# A minibinder for the SufS sulfur acceptor

The target was the sulfur acceptor for SufS cysteine desulfurase from Candidatus Karelsulcia muelleri. Its binding site spread across helices, a loop and neighbouring strands, mixing aromatic and aliphatic side chains with positively charged ones.

Target sequence: MKTLLKKEQRTLILLYYLKKKKILYNYLITLGNKINFYKPKFINKKNILNGCKSQLWLGFLYKKRKIYVFSYSNSILIMGFSFLITKIYSNNFPIDIINHKTSLSYNSLLSELFSYNRTNTIKFILNKIKQEALKYLI

Starting minibinder, 68 residues: DEDEFDEYIKKLNERMRKQLENDLELIKKGGFSKKERKELFEVLKDLFGDDDEKFREIFRKSYKEIFN

This is the structural model for those sequences.
């Protein structure tokens, strides 16, 4: 929990500084291009975003009682910010994910950082991760 | 299967280390104040610093370049 909360807050701080320097979207595109090299078979839970123009795949692995989260997207921008979200949540116990009160999808800072559509995409990804975490509870 | 997973993780980590190097260069040359650079350096350490020894080496080397 403390690591998840800390990573979430630190990610928000990073994005805030990038916005101040007016390079936030350039950063996300650079990140997305760097990590968007192929979609492995284990990243297989396809989701259609925002009126069927963008596709997002999520992959979940449960090992040693922890969840590992991965993403892939045909949108380089979505690949960039979905990676940051999956990195925050990956390597955590399911109960810690479920009990976490995420501020990223609901606070006014996300609305300042991102468009309405991007904020809704972030909320969608967070909801899917929590839904998956529920499946690993006994 | 497991071979695909291991290969994917290896490639992803290589790409993430290059991204970290770019982030640290951005901190160094991005027109941030000393206070802002200190905060951003600690932010990146919290996000990447525990992943493996190669990430920790990057932080150790970059500290001197950014602050000395």

The binder's first helix ran from the target loop around F37 toward target Y27. Its second lay along target R10, L14 and Y17 and reached target K87. Below, target residues are always labelled as such; all others belong to the binder.

Every structure and binding change here was predicted by a computational model, not observed in an experiment. Each variant was built on the best design so far, called the parent sequence, and its swaps were discarded unless it improved on that parent.

## The two helices and their connecting loop

The E4Q, L12V and E39Q variant's predicted affinity sank far below that of the parent sequence. L12 had rested against target I35, F37 and F83, and the shorter valine no longer reached I35. Q4 lost the glutamate's packing on target P40 and K41 and its hydrogen bond to the latter's backbone. Q39 held target Y17 but let go of target I13. Thinner packing on both helices was a plausible cause.

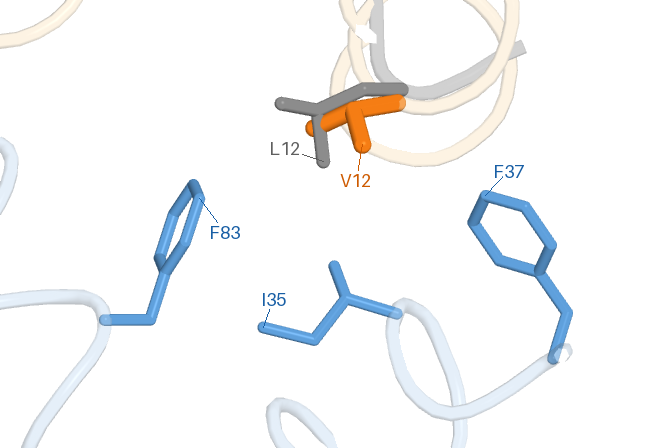
L12V beside target I35, F37 and F83, with the old side chain gray, the new one orange and target residues blue. Each close-up shows one of several predicted models, with close polar atoms joined by dashes; the text follows the consensus of the predictions, so the two can differ.

With F5Y, N22S and G30F, the modelled association seemed to hold. Y5 covered target F42, L61 and F70 as phenylalanine had, and position 22 still only grazed target K34. In the loop, F30 gained contact with target I23 and a backbone hydrogen bond to target K21, perhaps offset by F48 leaving target K87.

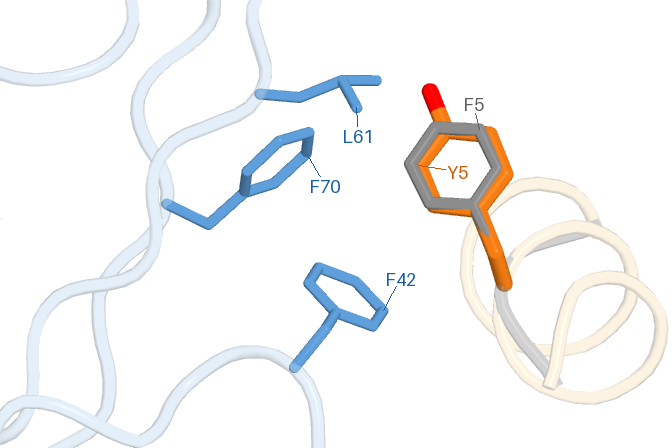
F5Y beside target F42, L61 and F70.

Carrying R15H, E36R and L47Y, the computed complex appeared far less stable than the parent's. No reliable pose emerged, leaving only the old contacts as clues. R15 had hydrogen-bonded to the backbone of target K34, and L47 had lain against target K7 and R10. E36 had formed a salt bridge with target K20, an attraction that arginine could have turned into repulsion.

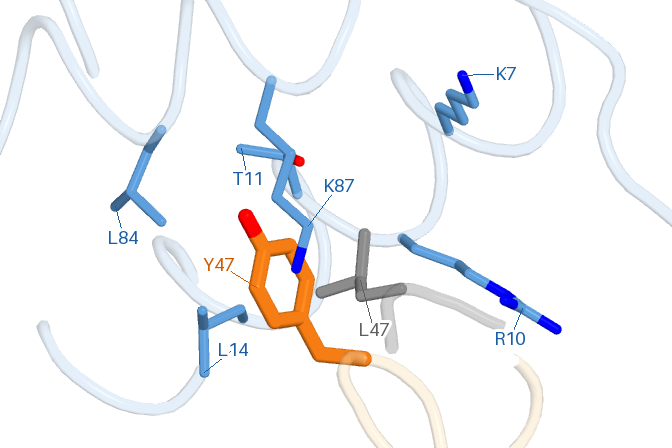
L47Y among target K7, R10, L14 and K87.

With I9W, M16R and D23I, predicted affinity fell sharply, and the binder could not be placed with confidence. I9 and M16 had touched target F70 and F83 respectively, while D23 had hydrogen-bonded to target Y27. Tryptophan may have crowded its site, arginine brought charge to a nonpolar patch, and isoleucine's side chain could not hydrogen-bond.

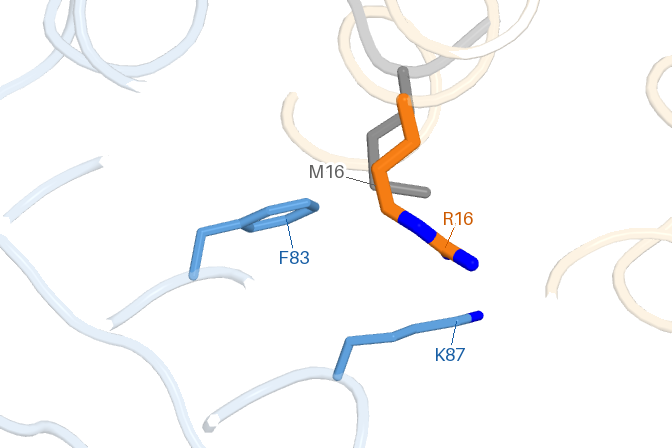
M16R near target F83 and K87.

In a word, the prediction for E4R, F5T and R15N was worse, and by a wide margin. R4 put a positive charge near target K41, where glutamate had packed. T5 made no lasting contact in place of the ring's packing on target F42, L61 and F70. N15 preserved the arginine's contacts with target K34 and F37, so the other two swaps were the more visible suspects.

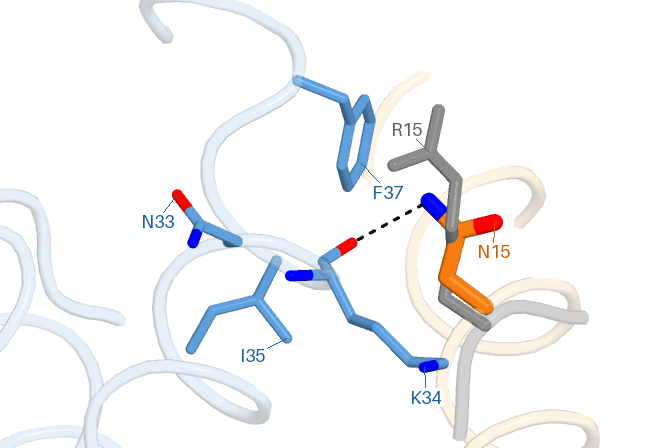
R15N beside target K34, I35 and F37.

D23Q, V43S and F48Y yielded a much looser binder in the model. Q23 kept the hydrogen bond to target Y27, and Y48 touched target F83 as well as K87. S43 bonded to the backbone of target R10 but lost valine's contact with target I13, while F32 slipped off target Y17. Burying new hydroxyl groups may have been costly, though the contacts hardly explained so large a drop.

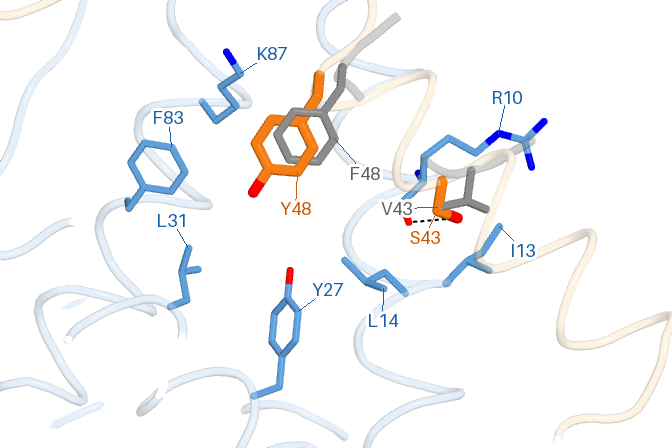
V43S and F48Y with target R10, I13, F83 and K87.

The K11L, F32K and D51I variant's computed affinity dropped far below the parent's, and its placement was uncertain. K11 had leaned on target F37 and Y38, F32 on target Y17 and K21, and D51 had paired with target K87. Adding a lysine beside one target lysine and removing an acid from another probably suited this positive surface poorly.

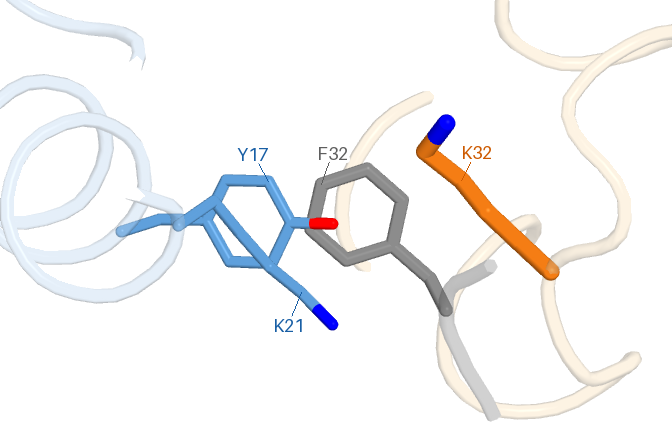
F32K beside target Y17 and K21.

## Around target F37, F70 and F83

With F5E, M16L and E39D, the predicted association seemed to improve, and this variant became the parent sequence. E5 still lay against target F42 and L61 but gave up target F70, which L12 picked up in exchange for target F83. L16 kept methionine's contact with target F83 and added target I35. The shorter D39 retained the hydrogen bond to target Y17 without reaching target I13, and F32 lost its contact with that tyrosine. The two leucines may have filled the hydrophobic patch better, and the added acid may have suited the lysine-rich target, but no swap was tested alone.

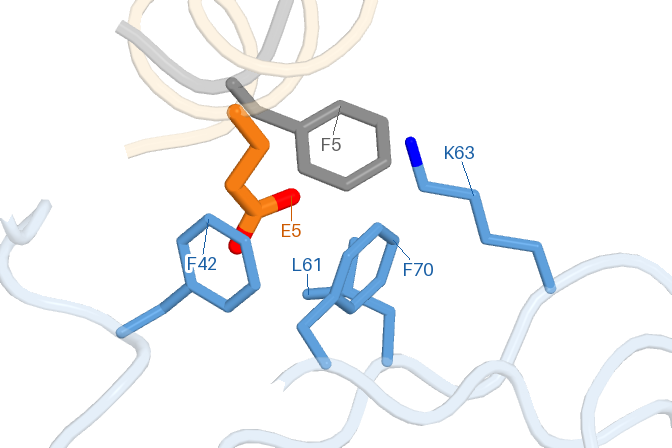
F5E beside target F42, L61, K63 and F70.

Carrying L12A, F32L and D39R, the modelled complex appeared much less stable than its new parent and had no trustworthy geometry. Alanine was probably too short to span target I35, F37 and F70 as L12 had. The other swaps removed the ring lying on target K21 and replaced the acid bonded to target Y17 with a long, positive side chain.

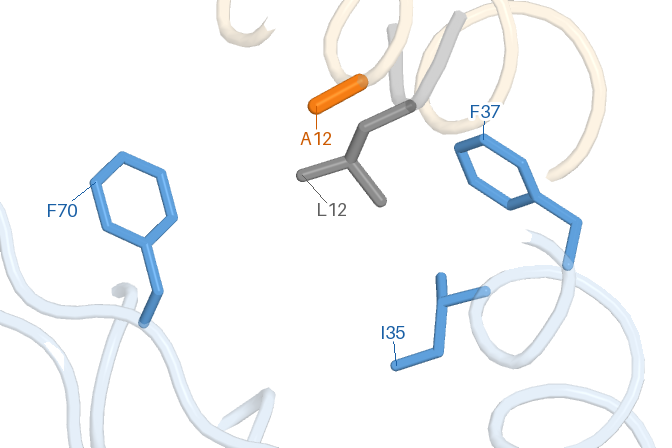
L12A beside target I35, F37 and F70.

With L12R, E36Y and L47F, computed affinity fell steeply. R12 traded target I35 for F83, bringing a charge among aromatic rings. Y36 replaced the salt bridge to target K20 with a hydrogen bond. F47 settled against target T11, L14, L84 and K87, where leucine had made only glancing contact, but G31 lost its bond to target K21 and F48 left target K87. The new packing apparently could not pay for the other changes.

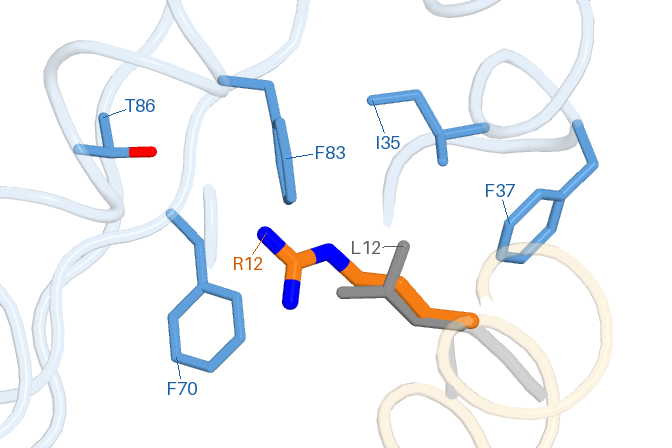
L12R among target I35, F37, F70 and F83.

Summed up in a word, D1M, N22E and L40I were predicted to be neutral. Position 1 stayed free of the target, and I40 touched target L14 and Y17 just as leucine had. E22 turned a faint contact with target K34 into a salt bridge, which may have earned little because water competes for exposed charges.

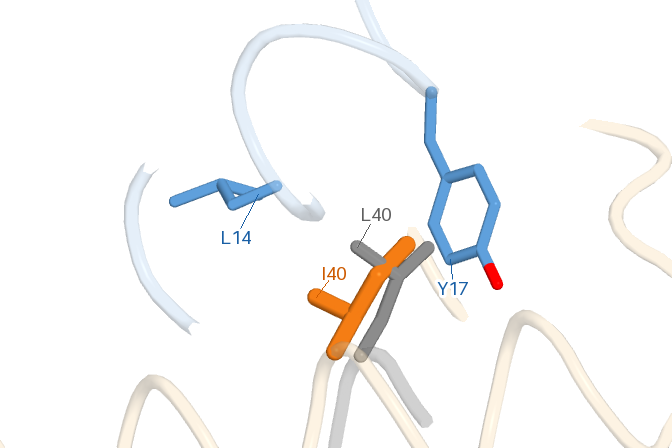
L40I beside target L14 and Y17.

E5M, K18Y and D23F yielded a binder expected to match the parent sequence. M5 kept the glutamate's contacts with target F42 and L61, and Y18 lay more fully on target K34 than lysine had. F23 exchanged the hydrogen bond to target Y27 for packing across target L18 and Y27. Elsewhere, gains such as an E36 salt bridge to target K21 seemed to balance losses such as the D6 bridge to target K63.

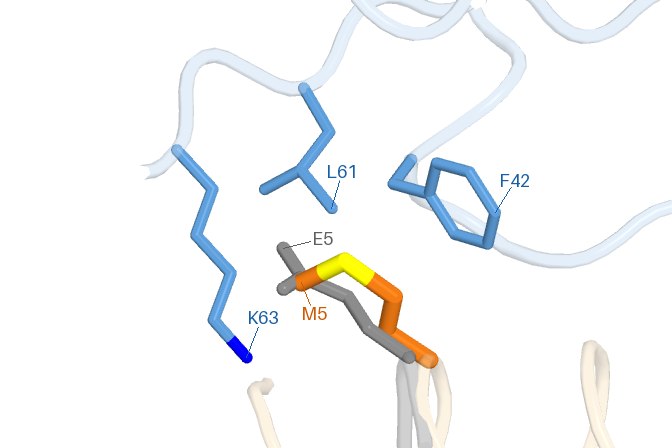
E5M beside target F42, L61 and K63.

The Y8D, L26Q and F48L variant's predicted affinity sank far beneath the parent's, with no dependable pose. Y8 had nestled among target F37, Y38, P40, F42 and I43, a broad, largely nonpolar surface that a small, charged aspartate was unlikely to cover. L26's contact with target I23 and F48's with target F83 and K87 were also at stake.

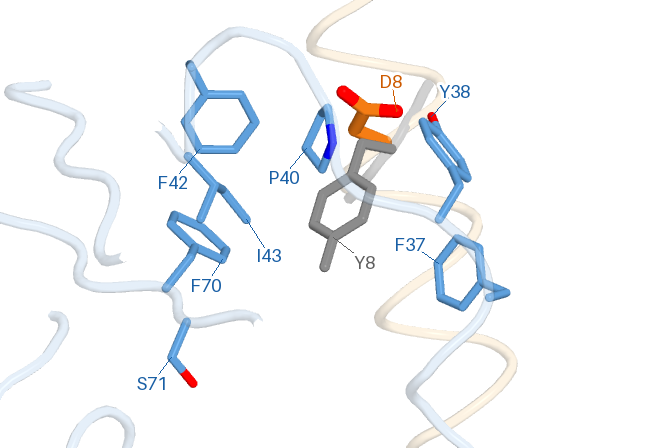
Y8D, with the variant laid onto the earlier design's pose, among target F37, Y38, P40, F42 and I43.

## Along the target's helices

With I9T, E36R and F48E, the computed association seemed to deteriorate badly, and the binding geometry was unresolved. Polar side chains replaced those that had covered target F70 (I9) and target F83 and K87 (F48), while position 36 again reversed its charge near target K20. Lost hydrophobic contact and charge repulsion were both plausible causes.

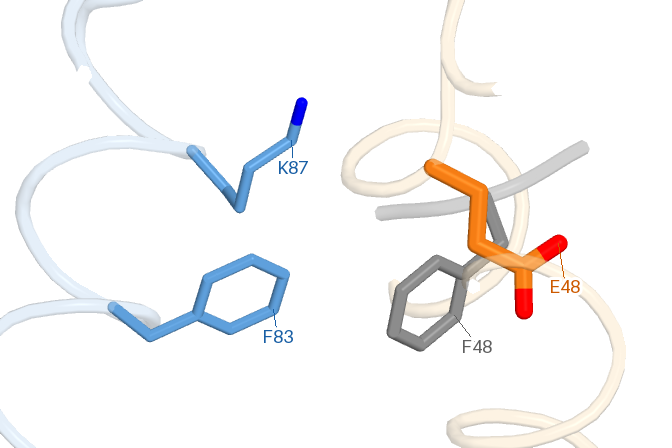
F48E beside target F83 and K87.

Carrying D23N, F32Q and F48I, the predicted complex appeared far less stable than the parent's. N23 preserved the bond to target Y27. Q32 moved from target K21 to target Y17, while D39 lost its hold on that tyrosine and G31 its bond to target K21. I48 left target F83 and only brushed target K87. The rearranged loop contacts and the missing ring at 48 looked more responsible than the swap at 23.

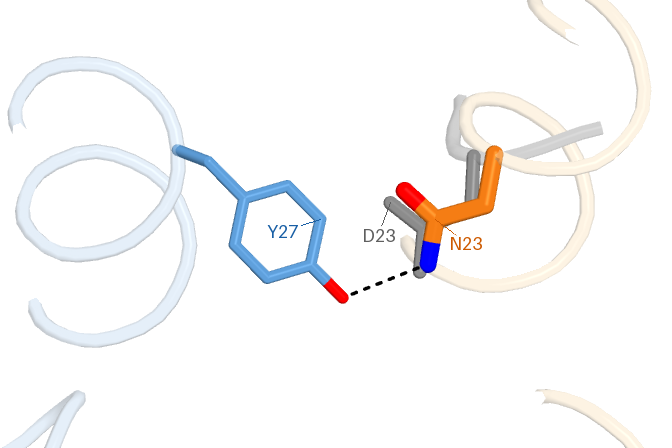
D23N beside target Y27.

With R15L, L26I and E42D, modelled affinity fell. L15 still touched target F37 but lost arginine's packing and backbone hydrogen bond at target K34. I26 merely skimmed target I23, where leucine had sat firmly, and D42 lost the backbone hydrogen bond that had linked E42 to target R10. Any of these losses could have contributed.

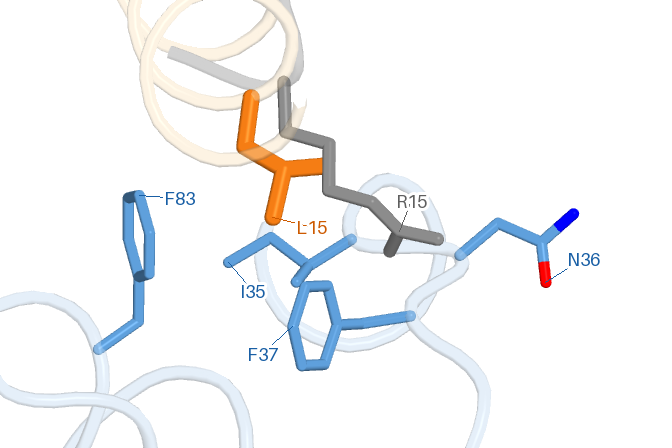
R15L, with the old binder laid onto the new pose, near target I35, F37 and F83.

The word for N22Q, E36Q and V43A, as predicted, was better, and all three entered the parent sequence. The longer Q22 hydrogen-bonded to target K34, which asparagine had scarcely reached. Q36 stayed on target Y17 without the salt bridge to target K20, so that bridge seemed dispensable. A43 released target I13 but kept target R10 and L14. Nearby, E42, L44 and D46 gained packing on target R10, L14 and K7 respectively. Alanine may have let the second helix settle closer, though its share could not be separated from that of the glutamines.

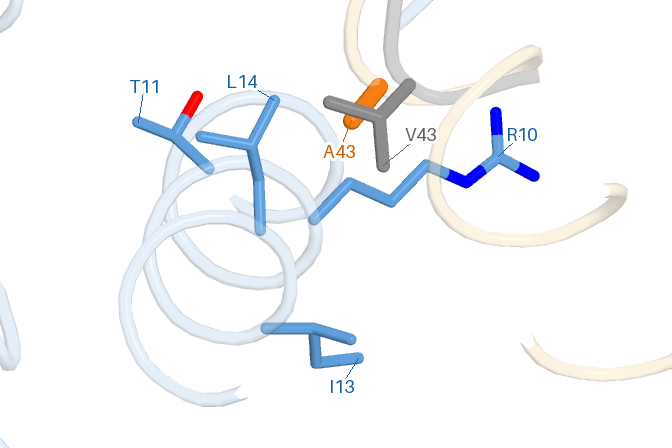
V43A beside target R10, I13 and L14.

K35W, F48E and D50E yielded a far looser predicted binder, with no convincing placement. K35 and D50 had only skirted target Y17 and N91 respectively, whereas F48 had pressed against target F83 and K87. Replacing that ring with a charge was therefore the likeliest explanation.

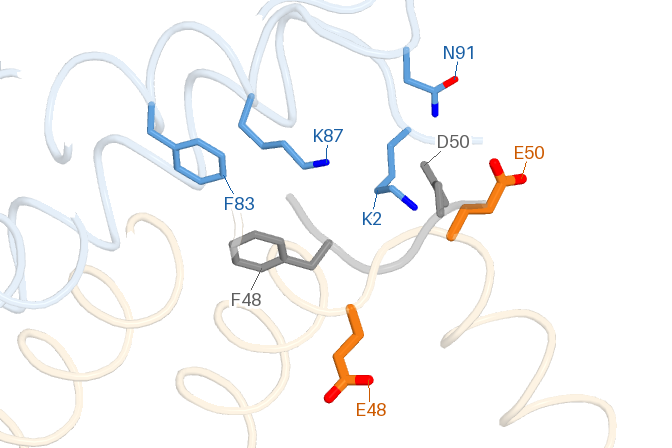
F48E and D50E, with the variant laid onto the earlier design's pose, near target F83, K87 and N91.

The E4D, K11I and A43L variant's expected affinity sank below the parent's. The shorter D4 loosened its contact with target K41, while I11 stayed on target F37. L43 regained target I13, but E42 lost its packing and salt bridge with target R10, and L44 left target L14. This fitted the idea that bulk at 43 held neighbouring residues away from the target.

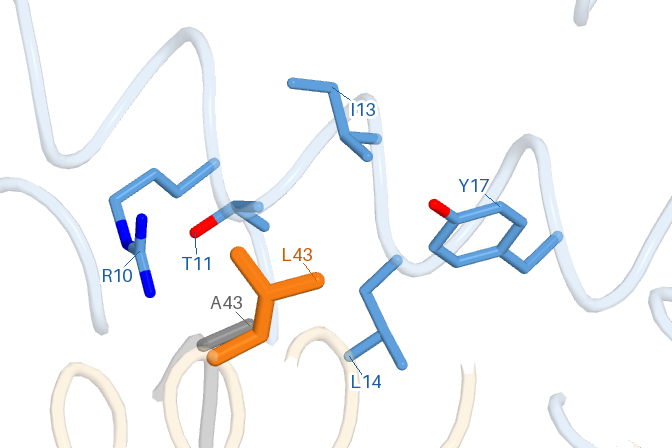
A43L beside target R10, I13, L14 and Y17.

## The whole interface

The best design by prediction carried F5E, M16L, N22Q, E36Q, E39D and V43A.

Final sequence: DEDEEDEYIKKLNERLRKQLEQDLELIKKGGFSKKQRKDLFEALKDLFGDDDEKFREIFRKSYKEIFN

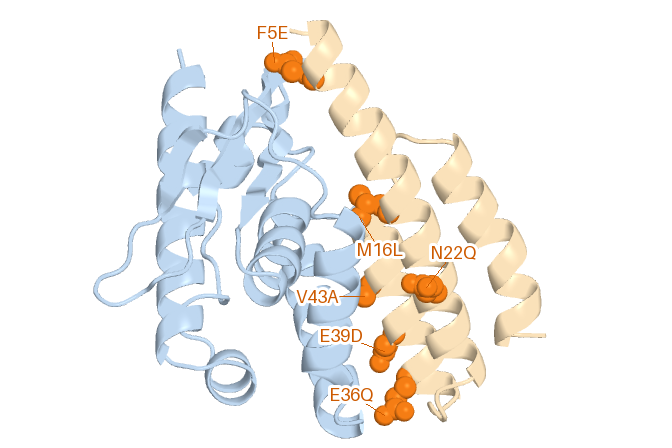
The final complex, with the target pale blue, the binder pale orange and side chains that differ from the start as orange spheres.

Because swaps always came in groups, preferences at single positions remained inferences. On the first helix, the predictions favored an aromatic Y8 against the target loop from F37 to I43, and leucines at 12 and 16 over target I35, F37, F70 and F83. Beside this hydrophobic patch, they favored R15 and Q22, long polar side chains that hydrogen-bonded to target K34. Positions 5 and 23 accepted quite different chemistries.

In the loop and second helix, the predictions favored phenylalanine at 32 against target K21 and at 48 against target F83 and K87. They also favored a short acid at 39 bonding to target Y17, an aliphatic residue at 40, a small nonpolar one at 43, and acids at 42 and 46 facing target R10.

The changes to avoid, by these predictions, were shrinking or charging positions 8 and 12, replacing R15, F32 or F48, putting bulk or polarity at 43, and adding positive charge at 4, 32, 36 or 39 against this lysine-rich surface.